# Minibinder variants against a bacterial 3-oxoacyl-ACP reductase

Target, 3-oxoacyl-ACP reductase: MPSWYLAKELAPRGITVNVVAPGAIETDFLGGAVRDNPALNRAVAENTALGRTGVPEDIGPMIAALLSDANRWVTAQRIEVSGGMYL

Starting binder: PLPDLSKMSLRQFAEFLLSRNSVSRSEILEDLRRFLIERRDPIEVIIKVRLDPGTGPPEDGNWTLIVRDGDVVYAIFVEGRRVVRIERLQ

Here is the predicted structure of the unmutated complex.
Amino acid sequence: MPSWYLAKELAPRGITVNVVAPGAIETDFLGGAVRDNPALNRAVAENTALGRTGVPEDIGPMIAALLSDANRWVTAQRIEVSGGMYL
Amino acid sequence: PLPDLSKMSLRQFAEFLLSRNSVSRSEILEDLRRFLIERRDPIEVIIKVRLDPGTGPPEDGNWTLIVRDGDVVYAIFVEGRRVVRIERLQ
Repeated sequence: MPSWYLAKELAPRGITVNVVAPGAIETDFLGGAVRDNPALNRAVAENTALGRTGVPEDIGPMIAALLSDANRWVTAQRIEVSGGMYL
Repeated sequence: PLPDLSKMSLRQFAEFLLSRNSVSRSEILEDLRRFLIERRDPIEVIIKVRLDPGTGPPEDGNWTLIVRDGDVVYAIFVEGRRVVRIERLQ
């Protein structure tokens, strides 16, 4: 079942459903390669419009904001939070 | 007997998912649908997926289900075919 189908089914009840797709983040992602491999880190940064790799603090606050009532009109979206990676 | 998911609290729902021995992404989303189908509260759902460059089978990905039910927020962490951790965020 795709998430947009769930968003469509639940929308009449005022329930929002979204997907957040993080970019290359300095975590254990890819075995920590973005954090720990300088060549990969630089390559990601050079191919990211905002010029750096991400950190967890780039994602958590965005999710908290998306869950707030201010964003109650946002549903059925796939939101890439990647700093513009590979644009 | 199948539990009535729609009568669970968010905490009970997260604990139910954690108790499953093996569960696909599709099964988790179906359980989520059943949990939500009769609710009228302002509930928000975020499905956080990792950007993996390549891939296992569709049901093997690591992802996080985040659900807000009023002032309560839970994160449900999935690795492969198992919920590995739940965490109350708020």

All structures and binding outcomes described here were computed, not measured.

1. Carrying I47N, the binder was predicted to be far weaker than the starting design, the first parent sequence. In the binder's first strand, I47 had formed backbone hydrogen bonds with target N18 and V20 and rested against target V19. The variant could not be placed confidently. Asparagine offers the same backbone, so the likely problem was a polar amide in a hydrophobic site.

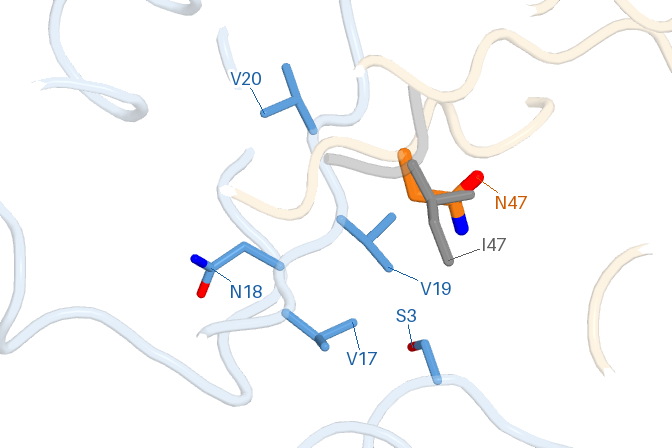
I47N overlaid on the parent's pose near target N18, V19 and V20, with the old side chain gray, the new one orange and target residues blue. In every panel, a dashed line is a polar contact in that particular model; the text goes by what most predictions agree on, which may be fewer bonds.

2. The V73S variant was predicted to be a weaker binder than the parent sequence. V73, in the binder's third strand, had only grazed target L67, yet the variant had no reliable pose. So slight a contact hardly explains this; valine may have helped stabilize the binder's own sheet.

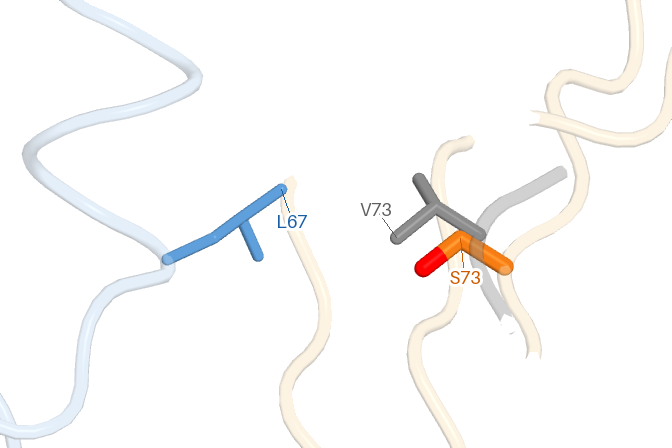
V73S beside target L67.

3. For R68I+V73F, the computed consequence for complex formation was a large loss. R68, in the binder's second strand, had leaned on target L67, hydrogen-bonded to its backbone and formed a salt bridge with target D69. Isoleucine can make neither polar interaction, while phenylalanine added bulk at position 73. No dependable complex emerged, and either mutation could have been responsible.

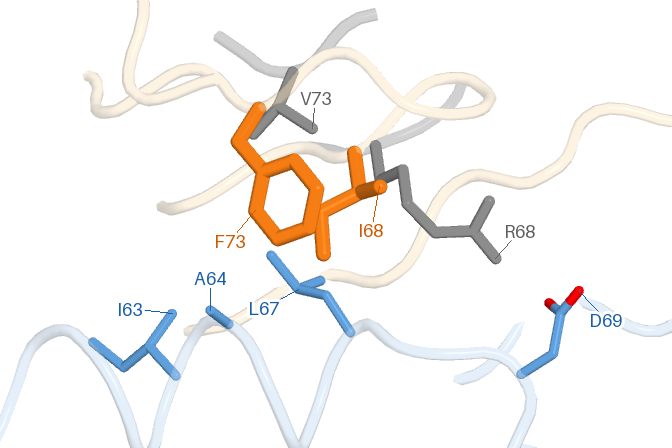
R68I+V73F overlaid on the parent's pose near target I63, L67 and D69.

4. In the models, I66Y looked like neither a better nor a worse binder than the parent sequence, which was kept. Both side chains reached target I63 from the second strand, and binder L51 gained a contact with target E80. Tyrosine's ring apparently supplied an adequate nonpolar surface.

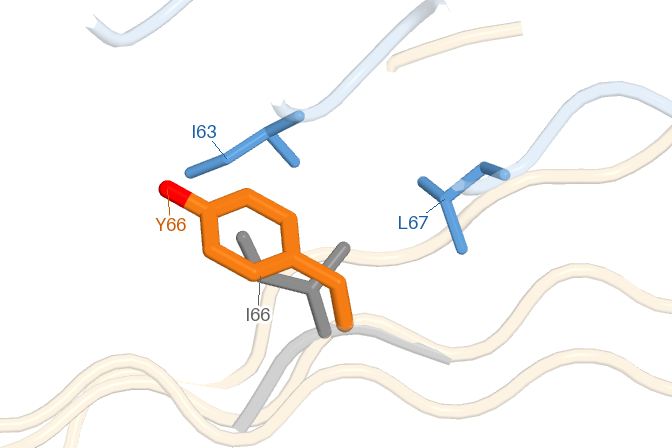
I66Y beside target I63 and L67.

5. The E30W+L32V variant was expected to bind far less tightly than the parent sequence. In the binder's second helix, E30 had brushed target M1 and L32 had nestled against target L6. The variant's placement was uncertain. Valine is shorter than leucine and less suited to helices, but its effect could not be separated from that of the bulky tryptophan.

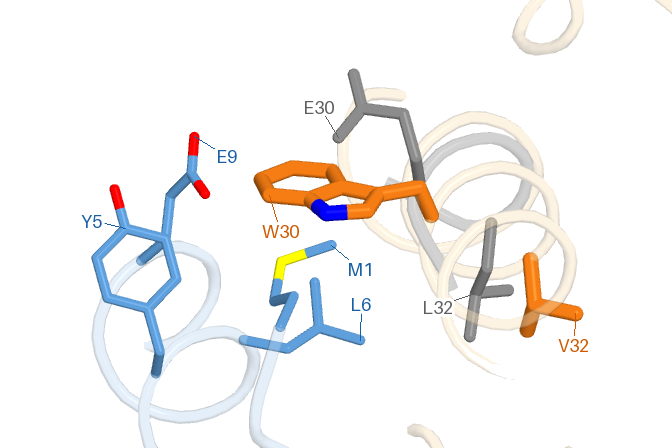
E30W+L32V overlaid on the parent's pose near target M1, Y5, L6 and E9.

6. Carrying L36F, the binder was predicted to be much weaker than the parent sequence. L36, also in the second helix, had pressed against target L10, whereas the variant found no convincing fit. Both residues are hydrophobic, which suggests that the rigid ring had the wrong size or shape for this contact between helices.

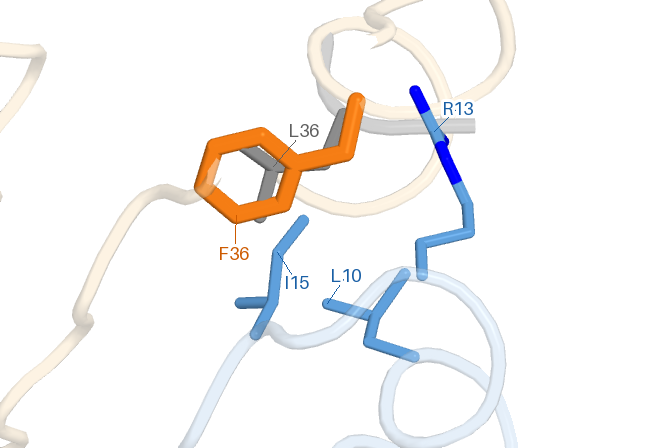
L36F beside target L10, R13 and I15.

7. The R50P variant was modelled as a far stronger binder and became the parent sequence. In the loop after the binder's first strand, R50 had lain against target F29. Proline made no consistent target contact, although binder L51 now met target E80. That contact had also appeared with I66Y without benefit, so a more plausible explanation is that proline held the loop in a favorable shape.

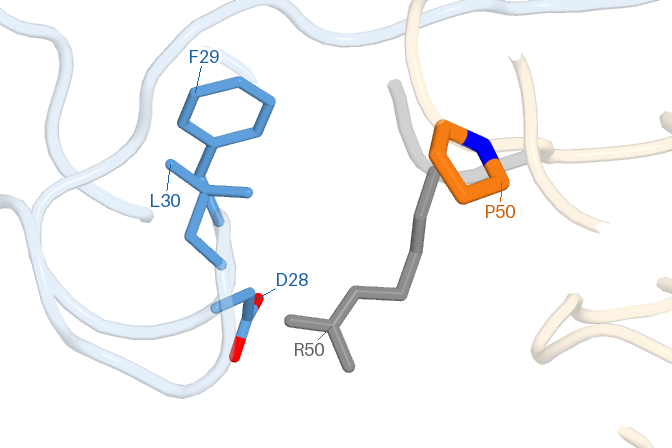
R50P near target D28, F29 and L30.

8. For I37A+R68V, the predicted result was a large loss in binding relative to the new parent sequence. A backbone hydrogen bond had linked I37, in the binder's second helix, to target R13, which alanine only skimmed. Valine at 68 still touched target L67 but lost the hydrogen bond to it and the salt bridge to target D69. Binder I46 also parted from target I63. The missing polar bonds probably mattered, though neither mutation was tested alone.

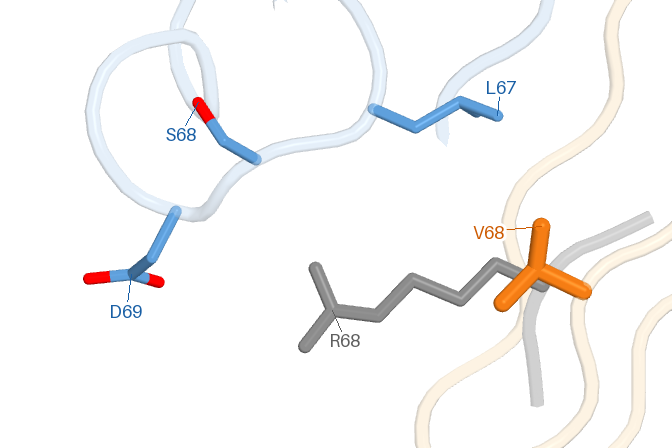
R68V beside target L67, S68 and D69.

9. The E38K+I47L variant looked like a better binder in the predictions and became the parent sequence. Binder loop position 38 remained at the fringe of target R13 despite the charge reversal. Leucine at 47 preserved the backbone bonds to target N18 and V20 and the hydrophobic contact with target V19, though not the contact with target S3. Binder D41 gained packing against target G14, while binder L51 left target G23. These shifts did not clearly explain the gain or assign it to either mutation.

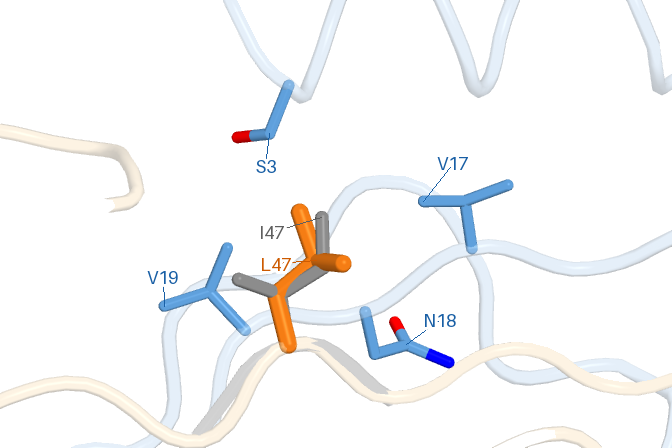
I47L among target S3, V17, N18 and V19.

10. The P53A variant was computed to bind more tightly than the parent sequence and was carried forward. In that parent, binder loop residue P53 had no lasting target contact, whereas alanine made a backbone hydrogen bond to target R78. Removing proline's ring may have let the backbone turn toward this partner. Elsewhere, binder I37 met target E9, binder L36 lost a backbone hydrogen bond to target R13, and binder D41 eased away from target G14.

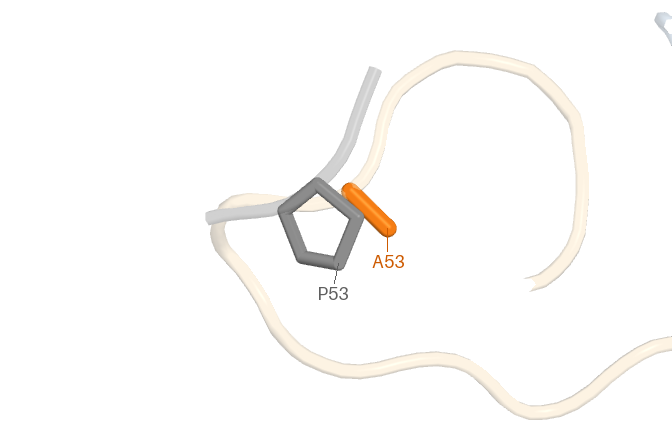
P53A, with no target residue near enough to be drawn.

11. Carrying T55M, the binder was predicted to be about as strong as the parent sequence, which was retained. Binder loop residue T55 already had a backbone hydrogen bond to target S3. Methionine added a bond between the two backbones and reached target R78, but binder L47 lost the contact with target S3 that it had regained in the parent. These changes may have cancelled out.

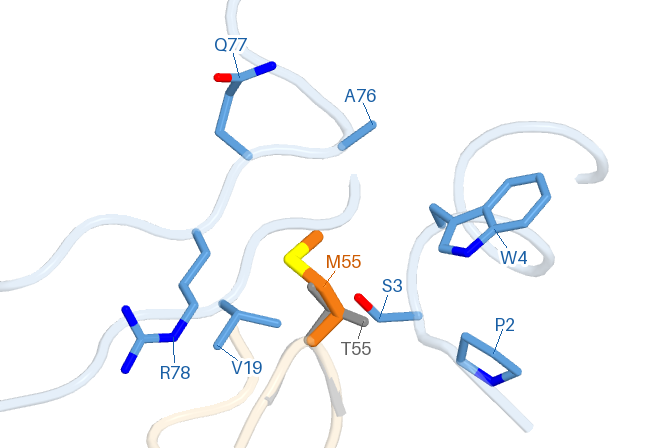
T55M among target S3, W4 and R78.

12. The V45A+L47K variant was predicted to be a far weaker binder than the parent sequence. Binder V45 and L47 had paired with the backbone of target T16, N18 and V20 while covering target V17 and V19. No trustworthy pose remained. Alanine removed nonpolar surface and lysine brought charge to a hydrophobic patch, so either could have undermined the strand pairing.

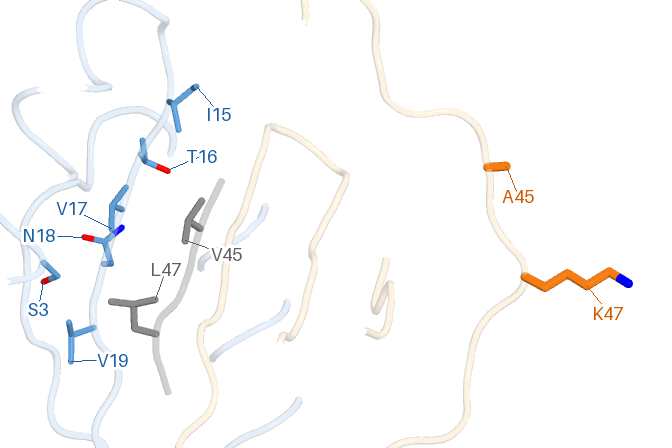
V45A+L47K overlaid on the parent's pose near target T16, V17, N18 and V19.

13. For L51V, the modelled effect on complex formation was negligible, and the parent sequence stayed. Both loop residues contacted target E80 and made a backbone hydrogen bond to target R78. Valine exchanged a contact with target G23 for one with target M85, apparently an even trade.

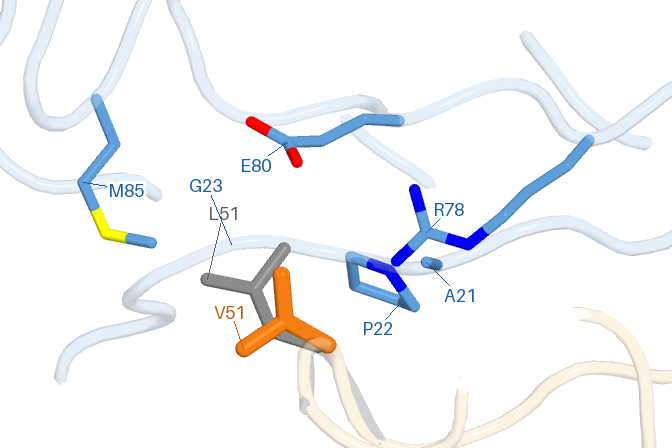
L51V among target G23, R78, E80 and M85.

14. In the models, R39D+V45D looked like a much worse binder than the parent sequence. Binder loop residue R39 had made only glancing contact with target R13 and I15, whereas V45 had sat against target V17 within the paired strands. The variant could not be positioned reliably. Burying aspartate, a charged residue and poor strand former, at 45 was the likelier cause, although R39D may have contributed.

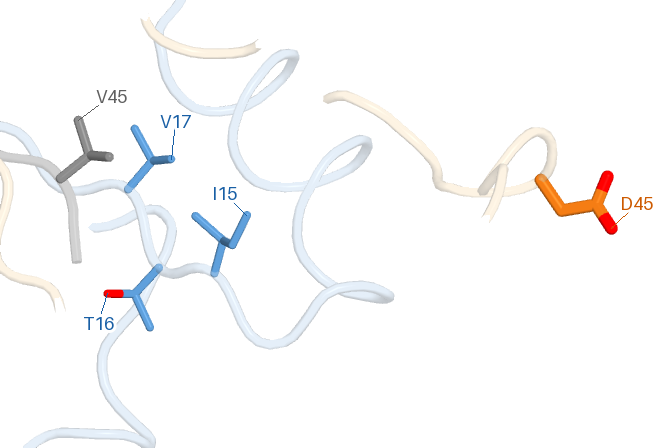
V45D overlaid on the parent's pose near target I15, T16 and V17.

15. The R40Q variant was expected to bind about as tightly as the parent sequence and was not kept. Binder loop residue R40 had placed a positive charge near target R13, which neutral glutamine touched only lightly. Any repulsion was presumably mild, perhaps because water screened it.

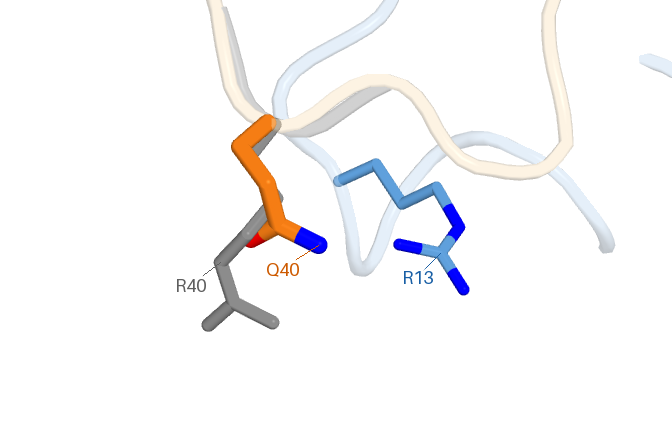
R40Q beside target R13.

16. Carrying D41A, the binder showed essentially no change in predicted strength, so the parent sequence stood. Binder loop residue D41 had lain at the edge of target R13, G14 and I15. Alanine formed a backbone-to-backbone hydrogen bond with target R13 and settled against target G14, but binder L47 lost touch with target S3, possibly offsetting this.

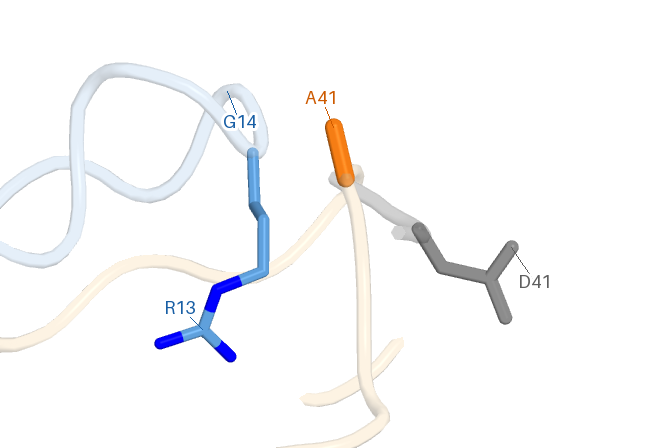
D41A beside target R13 and G14.

The best design overall carried E38K+I47L+R50P+P53A. It was predicted to bind far better than the starting design, with a confidently modelled interface.

Final binder: PLPDLSKMSLRQFAEFLLSRNSVSRSEILEDLRRFLIKRRDPIEVILKVPLDAGTGPPEDGNWTLIVRDGDVVYAIFVEGRRVVRIERLQ

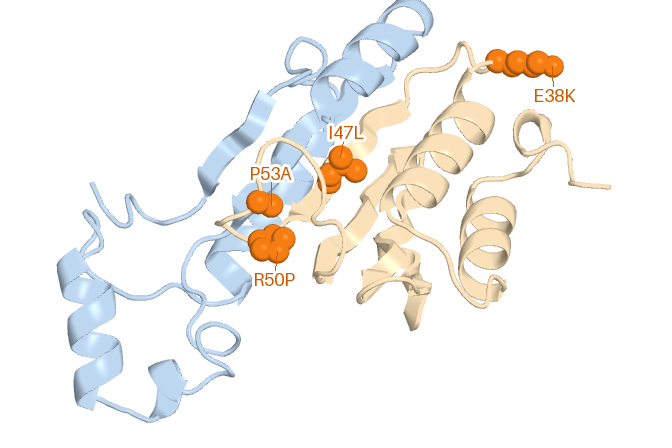
The final complex, with the target pale blue, the binder pale orange and the side chains of E38K+I47L+R50P+P53A as orange spheres.

The predictions favored a binder whose first strand paired with the backbone of target T16 to V20, with aliphatic side chains at binder positions 43, 45, 46, 47 and 49. These covered that strand's valines and nearby target I15, I63, L66 and L67. In the binder's second helix, the favored design kept leucine at 36 against target L10, isoleucine at 37 by target R13, and arginine at 33 bridging to target E9. Its second strand offered a nonpolar surface at 66 to target I63 and arginine at 68 to target L67 and D69. In the loop after the first strand, proline at 50 and alanine at 53 were preferred, probably for the backbone shapes they allowed.

The predictions argued against asparagine at binder position 47, phenylalanine at 36 and serine at 73. Less directly, through paired mutations, they cautioned against charge at 45 or 47, smaller residues at 32, 37 or 45, and loss of arginine at 68. The single mutations at 40, 41, 51, 55 and 66 were tolerated, but their new contacts brought no predicted gain.